Reading a minibinder's interface with an archaeal exosome subunit

The surface this binder covers, on a subunit of the archaeal exosome, is mostly beta strands and the loops around them, with a mix of hydrophobic, polar and charged side chains. The binder is a helical protein of 70 residues. Every structure and binding outcome here is a computational estimate, and none has been measured.

The target, possibly a single domain of the subunit: MADKLEVTVEIIAHATEDVEKILDSFFELFNIPKDEFSRQNLTGHFDNPITLLRAKIKKKDAKSFLEKLVSKIPKDEFEALIDDIENRLQDSTLHLRFGKQEMIRGKMIQEEKDAIKFKIVTPAYNKKDTVKNYVTLLTGKSK

The starting binder: QSKADRLYELLLEGLSDQEPSIKFFQEAEEYLKTEDFDKLKELHESFYKEYPEYRKANESAYERFKKILQ

Here is the predicted structure of the unmutated complex.
Amino acid sequence: MADKLEVTVEIIAHATEDVEKILDSFFELFNIPKDEFSRQNLTGHFDNPITLLRAKIKKKDAKSFLEKLVSKIPKDEFEALIDDIENRLQDSTLHLRFGKQEMIRGKMIQEEKDAIKFKIVTPAYNKKDTVKNYVTLLTGKSK
Amino acid sequence: QSKADRLYELLLEGLSDQEPSIKFFQEAEEYLKTEDFDKLKELHESFYKEYPEYRKANESAYERFKKILQ
């Protein structure tokens, strides 16, 4: 049920990137306010600060977010994601990664490097149904 | 692309905003700056032995990092 659906969003902003631009783009695409993101600054010996951004979206807001997310994925990318979905599951958590720079341009393209990370958790009664549950969640239809 | 650059990118792929992950990242960064790959390998192995849940969440980055340091 949507009452137990949860999406965790994690974004890493490098020293050369504009955090406000990243969060503005996320808000424009998903209507998630910037103040939903926690911000943690790291300073290391590489002399470049890093900002960790995390938001947790729950319940009906998570369902609405996922509908918007899917709507921003090009059709061929979405079909590839669905075809590969079993490989993105770890312990009944669905892990999706999309390019941060592509998001700034308004598109959600699957990327492993420099990615926005989504961790999606939904209750399942049966582990054998986990793939089906996530396919149904993302497509809005039973397959 | 240098060995250090490839390893740094993998550290970023695995970084989470939780304290153990952040502490590991900062310590690993120190060894990358001095290119002390032996100590980096030891740190990487000990971290994921102590926190196997982070390995499962980042298994691709974990395996690729390990291969570069073999």
């Amino acid at each position: 049920m949507a009452d137990k659906l949860e999406v965790t969003v994690e974004i890493i902003a490098h020293a050369t990137e504009d955090v406000e631009k990243i969060l503005d783009s996320f808000f424009e695409l998903f209507n998630i306010p910037k103040d939903e993101f926690s911000r943690q600054n790291l300073t290391g010996h590489f002399d470049n600060p890093i900002t960790l951004l995390r938001a947790k979206i729950k319940k009906k807001d998570a369902k609405s977010f996922l509908e918007k997310l899917v709507s921003k994925i090009p059709k061929d990318e979405f079909e590839a994601l669905i075809d590969d979905i079993e490989n993105r599951l770890q312990d009944s958590t669905l892990h999706l990664r999309f390019g941060k720079q592509e998001m700034i341009r308004g598109k959600m393209i699957q990327e492993e490097k420099d990615a926005i990370k989504f961790k999606i958790v939904t209750p399942a009664y049966n582990k054998k149904d986990t793939v089906k549950n996530y396919v149904t969640l993302l497509t809005g239809k039973s397959k | 692309q240098s060995k250090a650059d490839r390893l740094y990118e993998l550290l970023l792929e695995g970084l989470s905003d939780q304290e153990p992950s952040i502490k590991f990242f900062q310590e690993a960064e120190e060894y990358l700056k001095t290119e002390d790959f032996d100590k980096l390998k030891e740190l990487h192995e000990s971290f994921y032995k102590e926190y196997p849940e982070y390995r499962k969440a980042n298994e691709s980055a974990y395996e690729r990092f390990k291969k570069i340091l073999q």

Each variant is made from the best design so far and compared with it. Swaps always refer to binder positions.

Does E to H at position 30 help or hurt? Prediction: neither. The glutamate, on helix 2, has no lasting contact with the target. Histidine rests against target H45, but that added touch seems to count for little, and the swap is not kept.

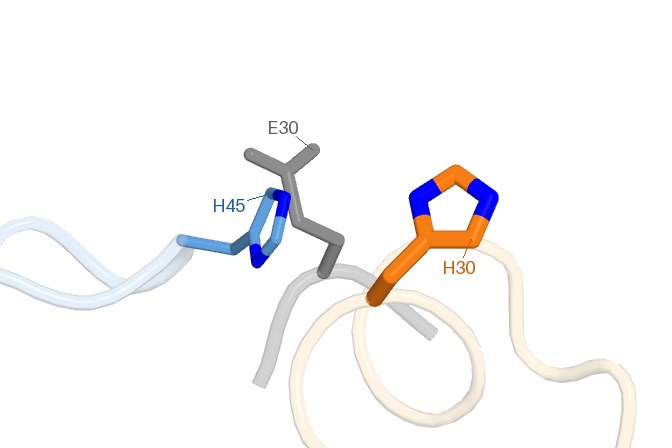
E to H at position 30 near target H45, with the old side chain gray, the new one orange and target residues blue. The close-ups each come from a single predicted structure, whose polar contacts are dashed; the discussion ignores those that don't recur across predictions.

What verdict would you give Q to W at position 1 with L to W at position 32? Prediction: unfavourable; binding goes down. Neither original residue touches the target consistently, and the variant cannot be placed reliably, so the contacts do not explain the loss.

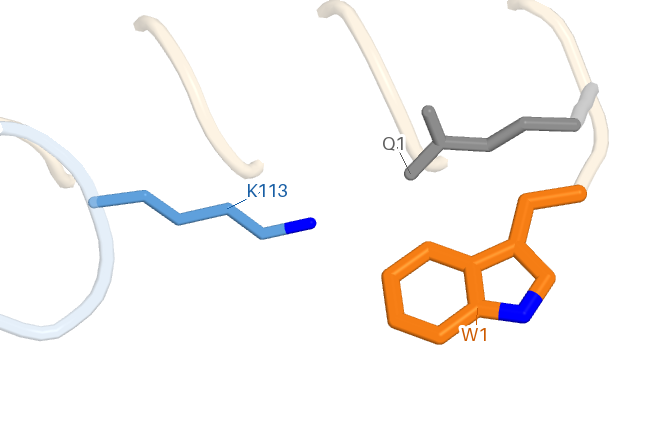
Q to W at position 1, overlaid on the earlier pose, with target K113.

After I to P at position 22, does the binder hold the target more or less avidly? Prediction: less avidly. The isoleucine lies against L42 and L52, hydrophobic residues on the target's strands. With proline, no dependable pose emerges. Proline lacks the backbone NH that a helix uses for hydrogen bonding, so it may disturb helix 2 as well as giving up that packing.

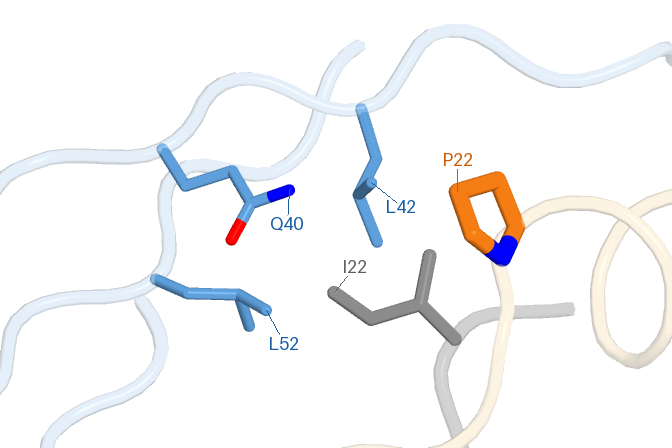
I to P at position 22, overlaid on the earlier pose, with target Q40, L42 and L52.

Does L to P at position 15, together with E to H at position 59, help or hurt? Prediction: it hurts. Binder L15 sits in a loop, covering target I12 and L52 while its backbone hydrogen-bonds to target K117. Binder E59 has no regular partner. The variant's placement is uncertain, and although losing the leucine is the likelier cause, the pair cannot be separated.

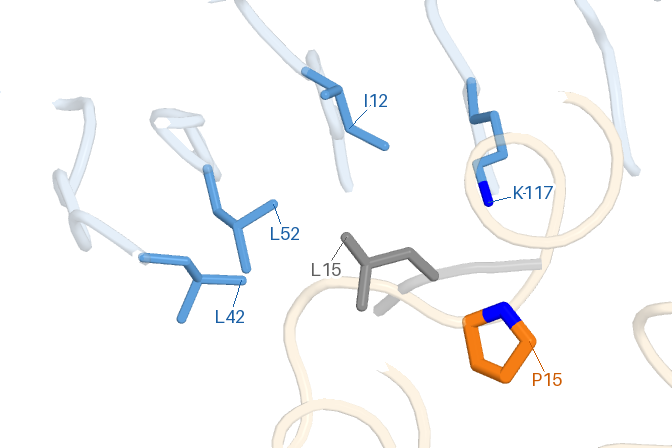
L to P at position 15, overlaid on the earlier pose, with target I12, L42, L52 and K117.

How would you judge A to I at position 57? Prediction: favourable; binding goes up. The alanine, on helix 4, only grazes target H95 and R97. Isoleucine packs against that histidine, and its backbone hydrogen-bonds to the arginine. Nearby, binder K56 gains a bond to the backbone of target L89, though binder S16 loses its bond to target E10. The larger hydrophobic side chain probably seats helix 4 more firmly. This becomes the best design so far.

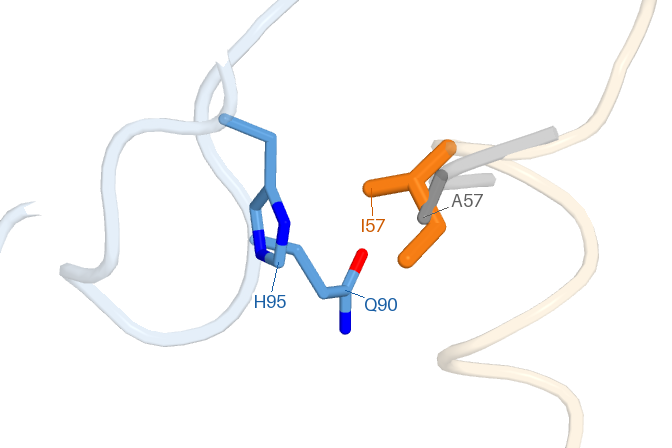
A to I at position 57, with the earlier binder overlaid on the variant's pose, beside target Q90 and H95.

After E to D at position 29, is binding more or less avid? Prediction: apparently neither. The glutamate, on helix 2, lies against target G44. Aspartate keeps that contact and also meets target H45, hydrogen-bonding to its backbone and side chain. Such bonds may only repay the cost of taking polar groups out of water. The glutamate stays.

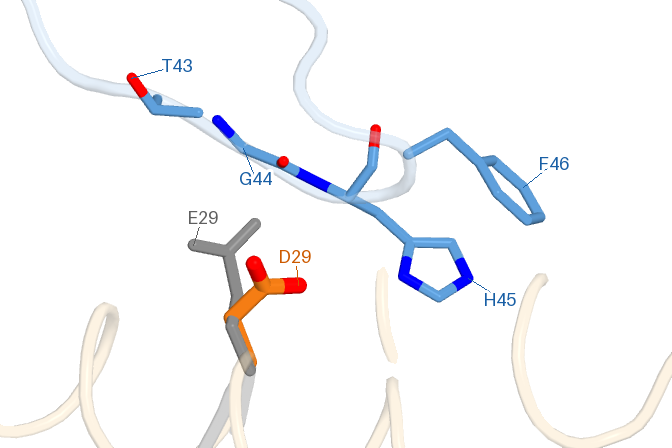
E to D at position 29, with target T43, G44, H45 and F46.

Does F to A at position 25, paired with E to R at position 29, help or hurt? Prediction: it hurts badly. Binder F25 normally covers target I50, and binder E29 meets target G44. The variant has no trustworthy pose. Alanine removes an aromatic surface, while arginine brings length and an opposite charge, and either could be responsible.

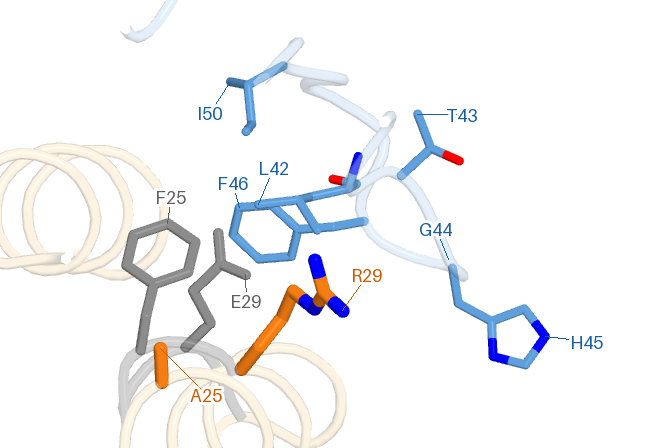
F to A at position 25 and E to R at position 29, with target L42 through F46 and I50.

What is your verdict on L to Y at position 12 with L to F at position 32? Prediction: very unfavourable; binding falls sharply. In the best design so far, binder L12 on helix 1 brushes target I12, H14 and I50, and binder L32 now rests on target F46. With both made aromatic, the model finds no convincing fit. The rings may be too bulky, but neither swap can be blamed alone.

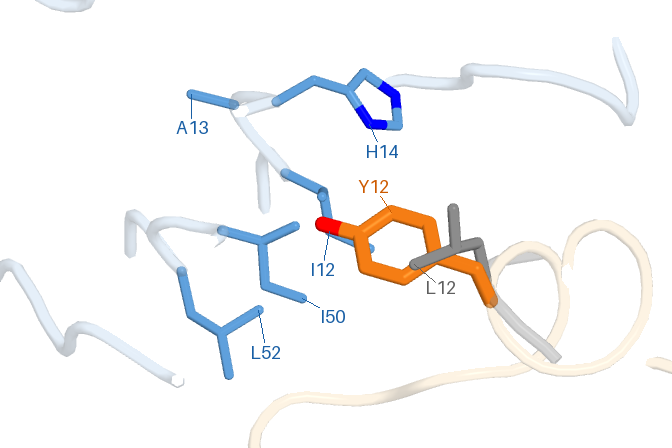
L to Y at position 12, overlaid on the earlier pose, with target I12, H14, I50 and L52.

After L to Q at position 32, does the binder bind more or less avidly? Prediction: far less avidly. The leucine's partner is the ring of target F46, and with glutamine the binding mode becomes uncertain. A polar amide is probably a poor match for that ring. Since tryptophan and phenylalanine here also appear in losing pairs, a medium-sized aliphatic side chain looks safest.

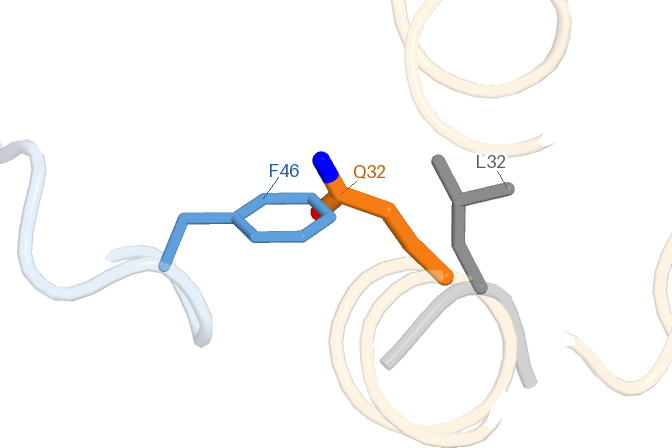
L to Q at position 32, overlaid on the earlier pose, with target F46.

Does N to Q at position 58 help or hurt? Prediction: it hurts a great deal. The asparagine, on helix 4, hydrogen-bonds to target R97. Glutamine offers the same amide one carbon farther out, yet yields no reliable complex. This suggests that reach matters here as well as chemistry.

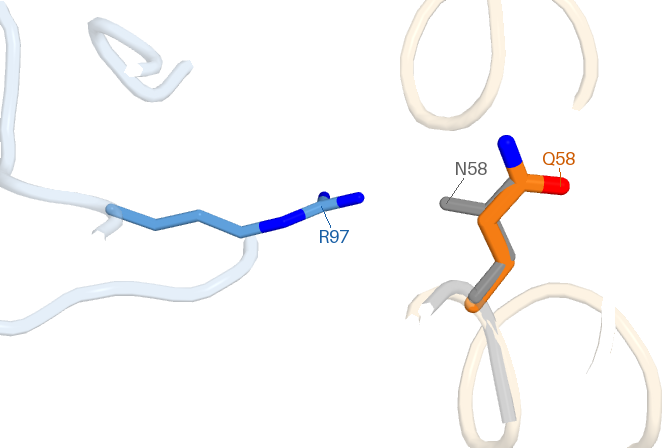
N to Q at position 58, with target R97.

What verdict fits E to G at position 30 plus N to L at position 58? Prediction: strongly unfavourable; binding drops steeply. Binder E30 only skims target H45, whereas binder N58 bonds to target R97. The variant's pose is unresolved. Leucine is close to asparagine in size but its side chain cannot hydrogen-bond, which could explain the loss, although glycine may also loosen helix 2.

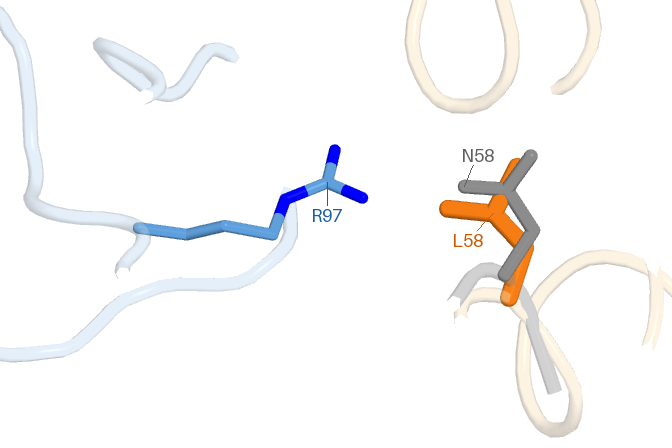
N to L at position 58, with target R97.

After D to S at position 17 and E to N at position 29, is the target bound more or less avidly? Prediction: more avidly. In the binder's loop, D17 forms a salt bridge with target R54 but also presses against the acidic target E10. Serine keeps a backbone bond to that glutamate and hydrogen-bonds to both residues through its side chain, plausibly easing charge repulsion. Binder N29 retains the contact with target G44, which binder F25 now joins, and binder L12 settles onto target I12. The credit cannot be divided, and both swaps carry forward.

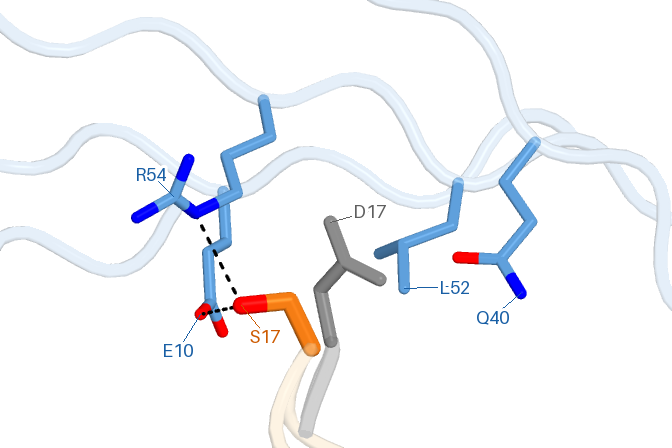
D to S at position 17, with target E10, Q40, L52 and R54.

Does I to S at position 22 help or hurt? Prediction: it hurts severely. Where isoleucine covers target L42 and L52, serine scarcely reaches target Q40. Binder L12 and F25 also lose their newly gained packing, and fresh contacts elsewhere do not compensate. Together with the proline variant, this points to a need for hydrophobic bulk here.

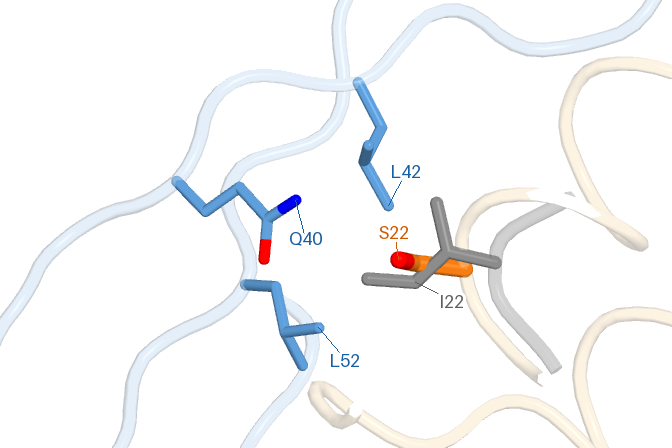
I to S at position 22, with target Q40, L42 and L52.

How would you rate E to D at position 13 with Q to D at position 18? Prediction: favourable; binding rises. Binder E13, on helix 1, lies against target K113 and the like-charged E112. The shorter aspartate avoids that close approach, keeps its backbone bond to target K117, adds one to target R97, and bonds to the backbone of target D114. At position 18, a faint touch on target K119 becomes a salt bridge, despite the negative target E10 nearby. Better charge placement at either position may explain the gain, and both swaps are kept.

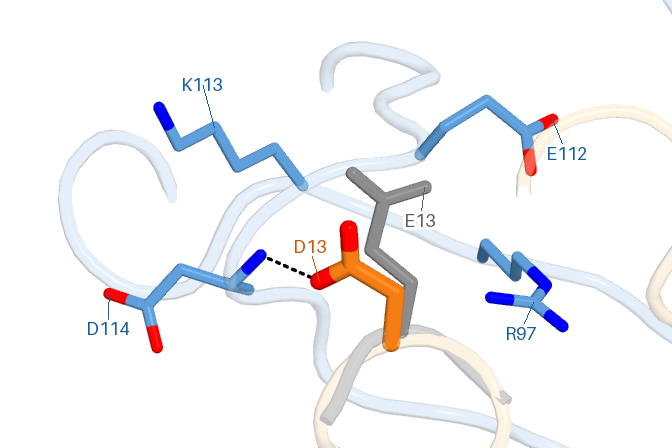
E to D at position 13, with target R97, E112, K113 and D114.

After E to Y at position 9 and I to E at position 57, is binding more or less avid? Prediction: much less avid. Tyrosine gives up a salt bridge with target K113 and hardly meets target F46. At position 57, glutamate keeps the backbone bond to target R97 but trades packing on target Q90 and H95 for salt bridges with target K117 and K119, close to target E10. Binder D18 loses its own bridge to that second lysine. The new charge pairs apparently cannot replace what the two swaps remove.

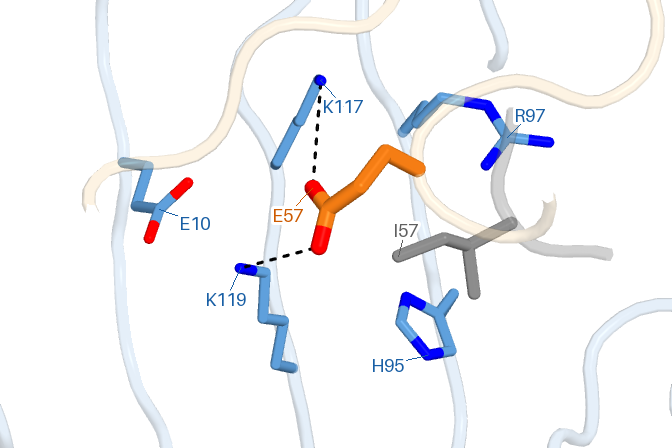
I to E at position 57, with the earlier binder overlaid on the variant's pose, beside target E10, H95, R97, K117 and K119.

Does A to L at position 4, with K to W at position 56, help or hurt? Prediction: it hurts a lot. Position 4 only brushes target H45 either way. Binder K56 lies along target N87 and hydrogen-bonds to the backbones of target E86 and L89, while tryptophan instead leans on target Q90 and H95. Binder E53 loses its contact with that glutamine, and binder D5 and N29 lose bonds to target H45 and T43. Losing the lysine's bonds is a plausible cause, though that swap is not tested alone.

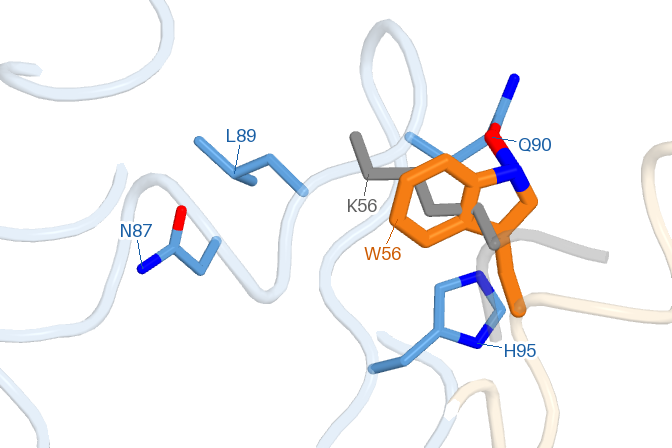
K to W at position 56, with the earlier binder overlaid on the variant's pose, beside target N87, L89, Q90 and H95.

The best design overall carries E to D at position 13, D to S at 17, Q to D at 18, E to N at 29 and A to I at 57. It is predicted to bind far better than the start, and its interface is modelled with confidence.

Its sequence: QSKADRLYELLLDGLSSDEPSIKFFQEANEYLKTEDFDKLKELHESFYKEYPEYRKINESAYERFKKILQ

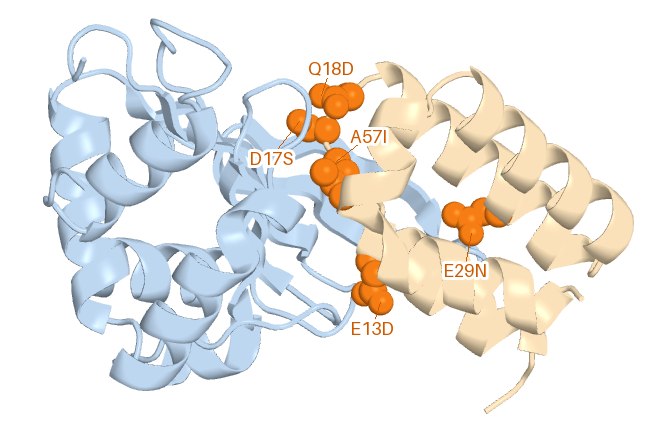
The whole final complex, with the target pale blue, the binder pale orange and side chains that differ from the start as orange spheres.

So what does this target want? The predictions favour hydrophobic cover for its strand residues I12, L42, I50 and L52, supplied by binder L12, L15, I22 and F25, with the clearest evidence at position 22. They also favour leucine at position 32, beside the target loop holding H45 and F46. On helix 4, they favour isoleucine at 57 against target H95, asparagine at 58 for target R97, and probably lysine at 56 to reach the target's backbone.

Around the charged patches, the predictions lean toward short polar side chains, though the evidence comes from paired swaps: aspartate at 13 near target D114, serine at 17 between target E10 and R54, and aspartate at 18 for target K119. Glutamate at 9 looks worth keeping for target K113, while position 29 accepts glutamate, aspartate or asparagine. The predictions argue against proline at the interface, polar replacements for packed hydrophobic residues, and any assumption that a bigger ring or an extra salt bridge will improve the fit.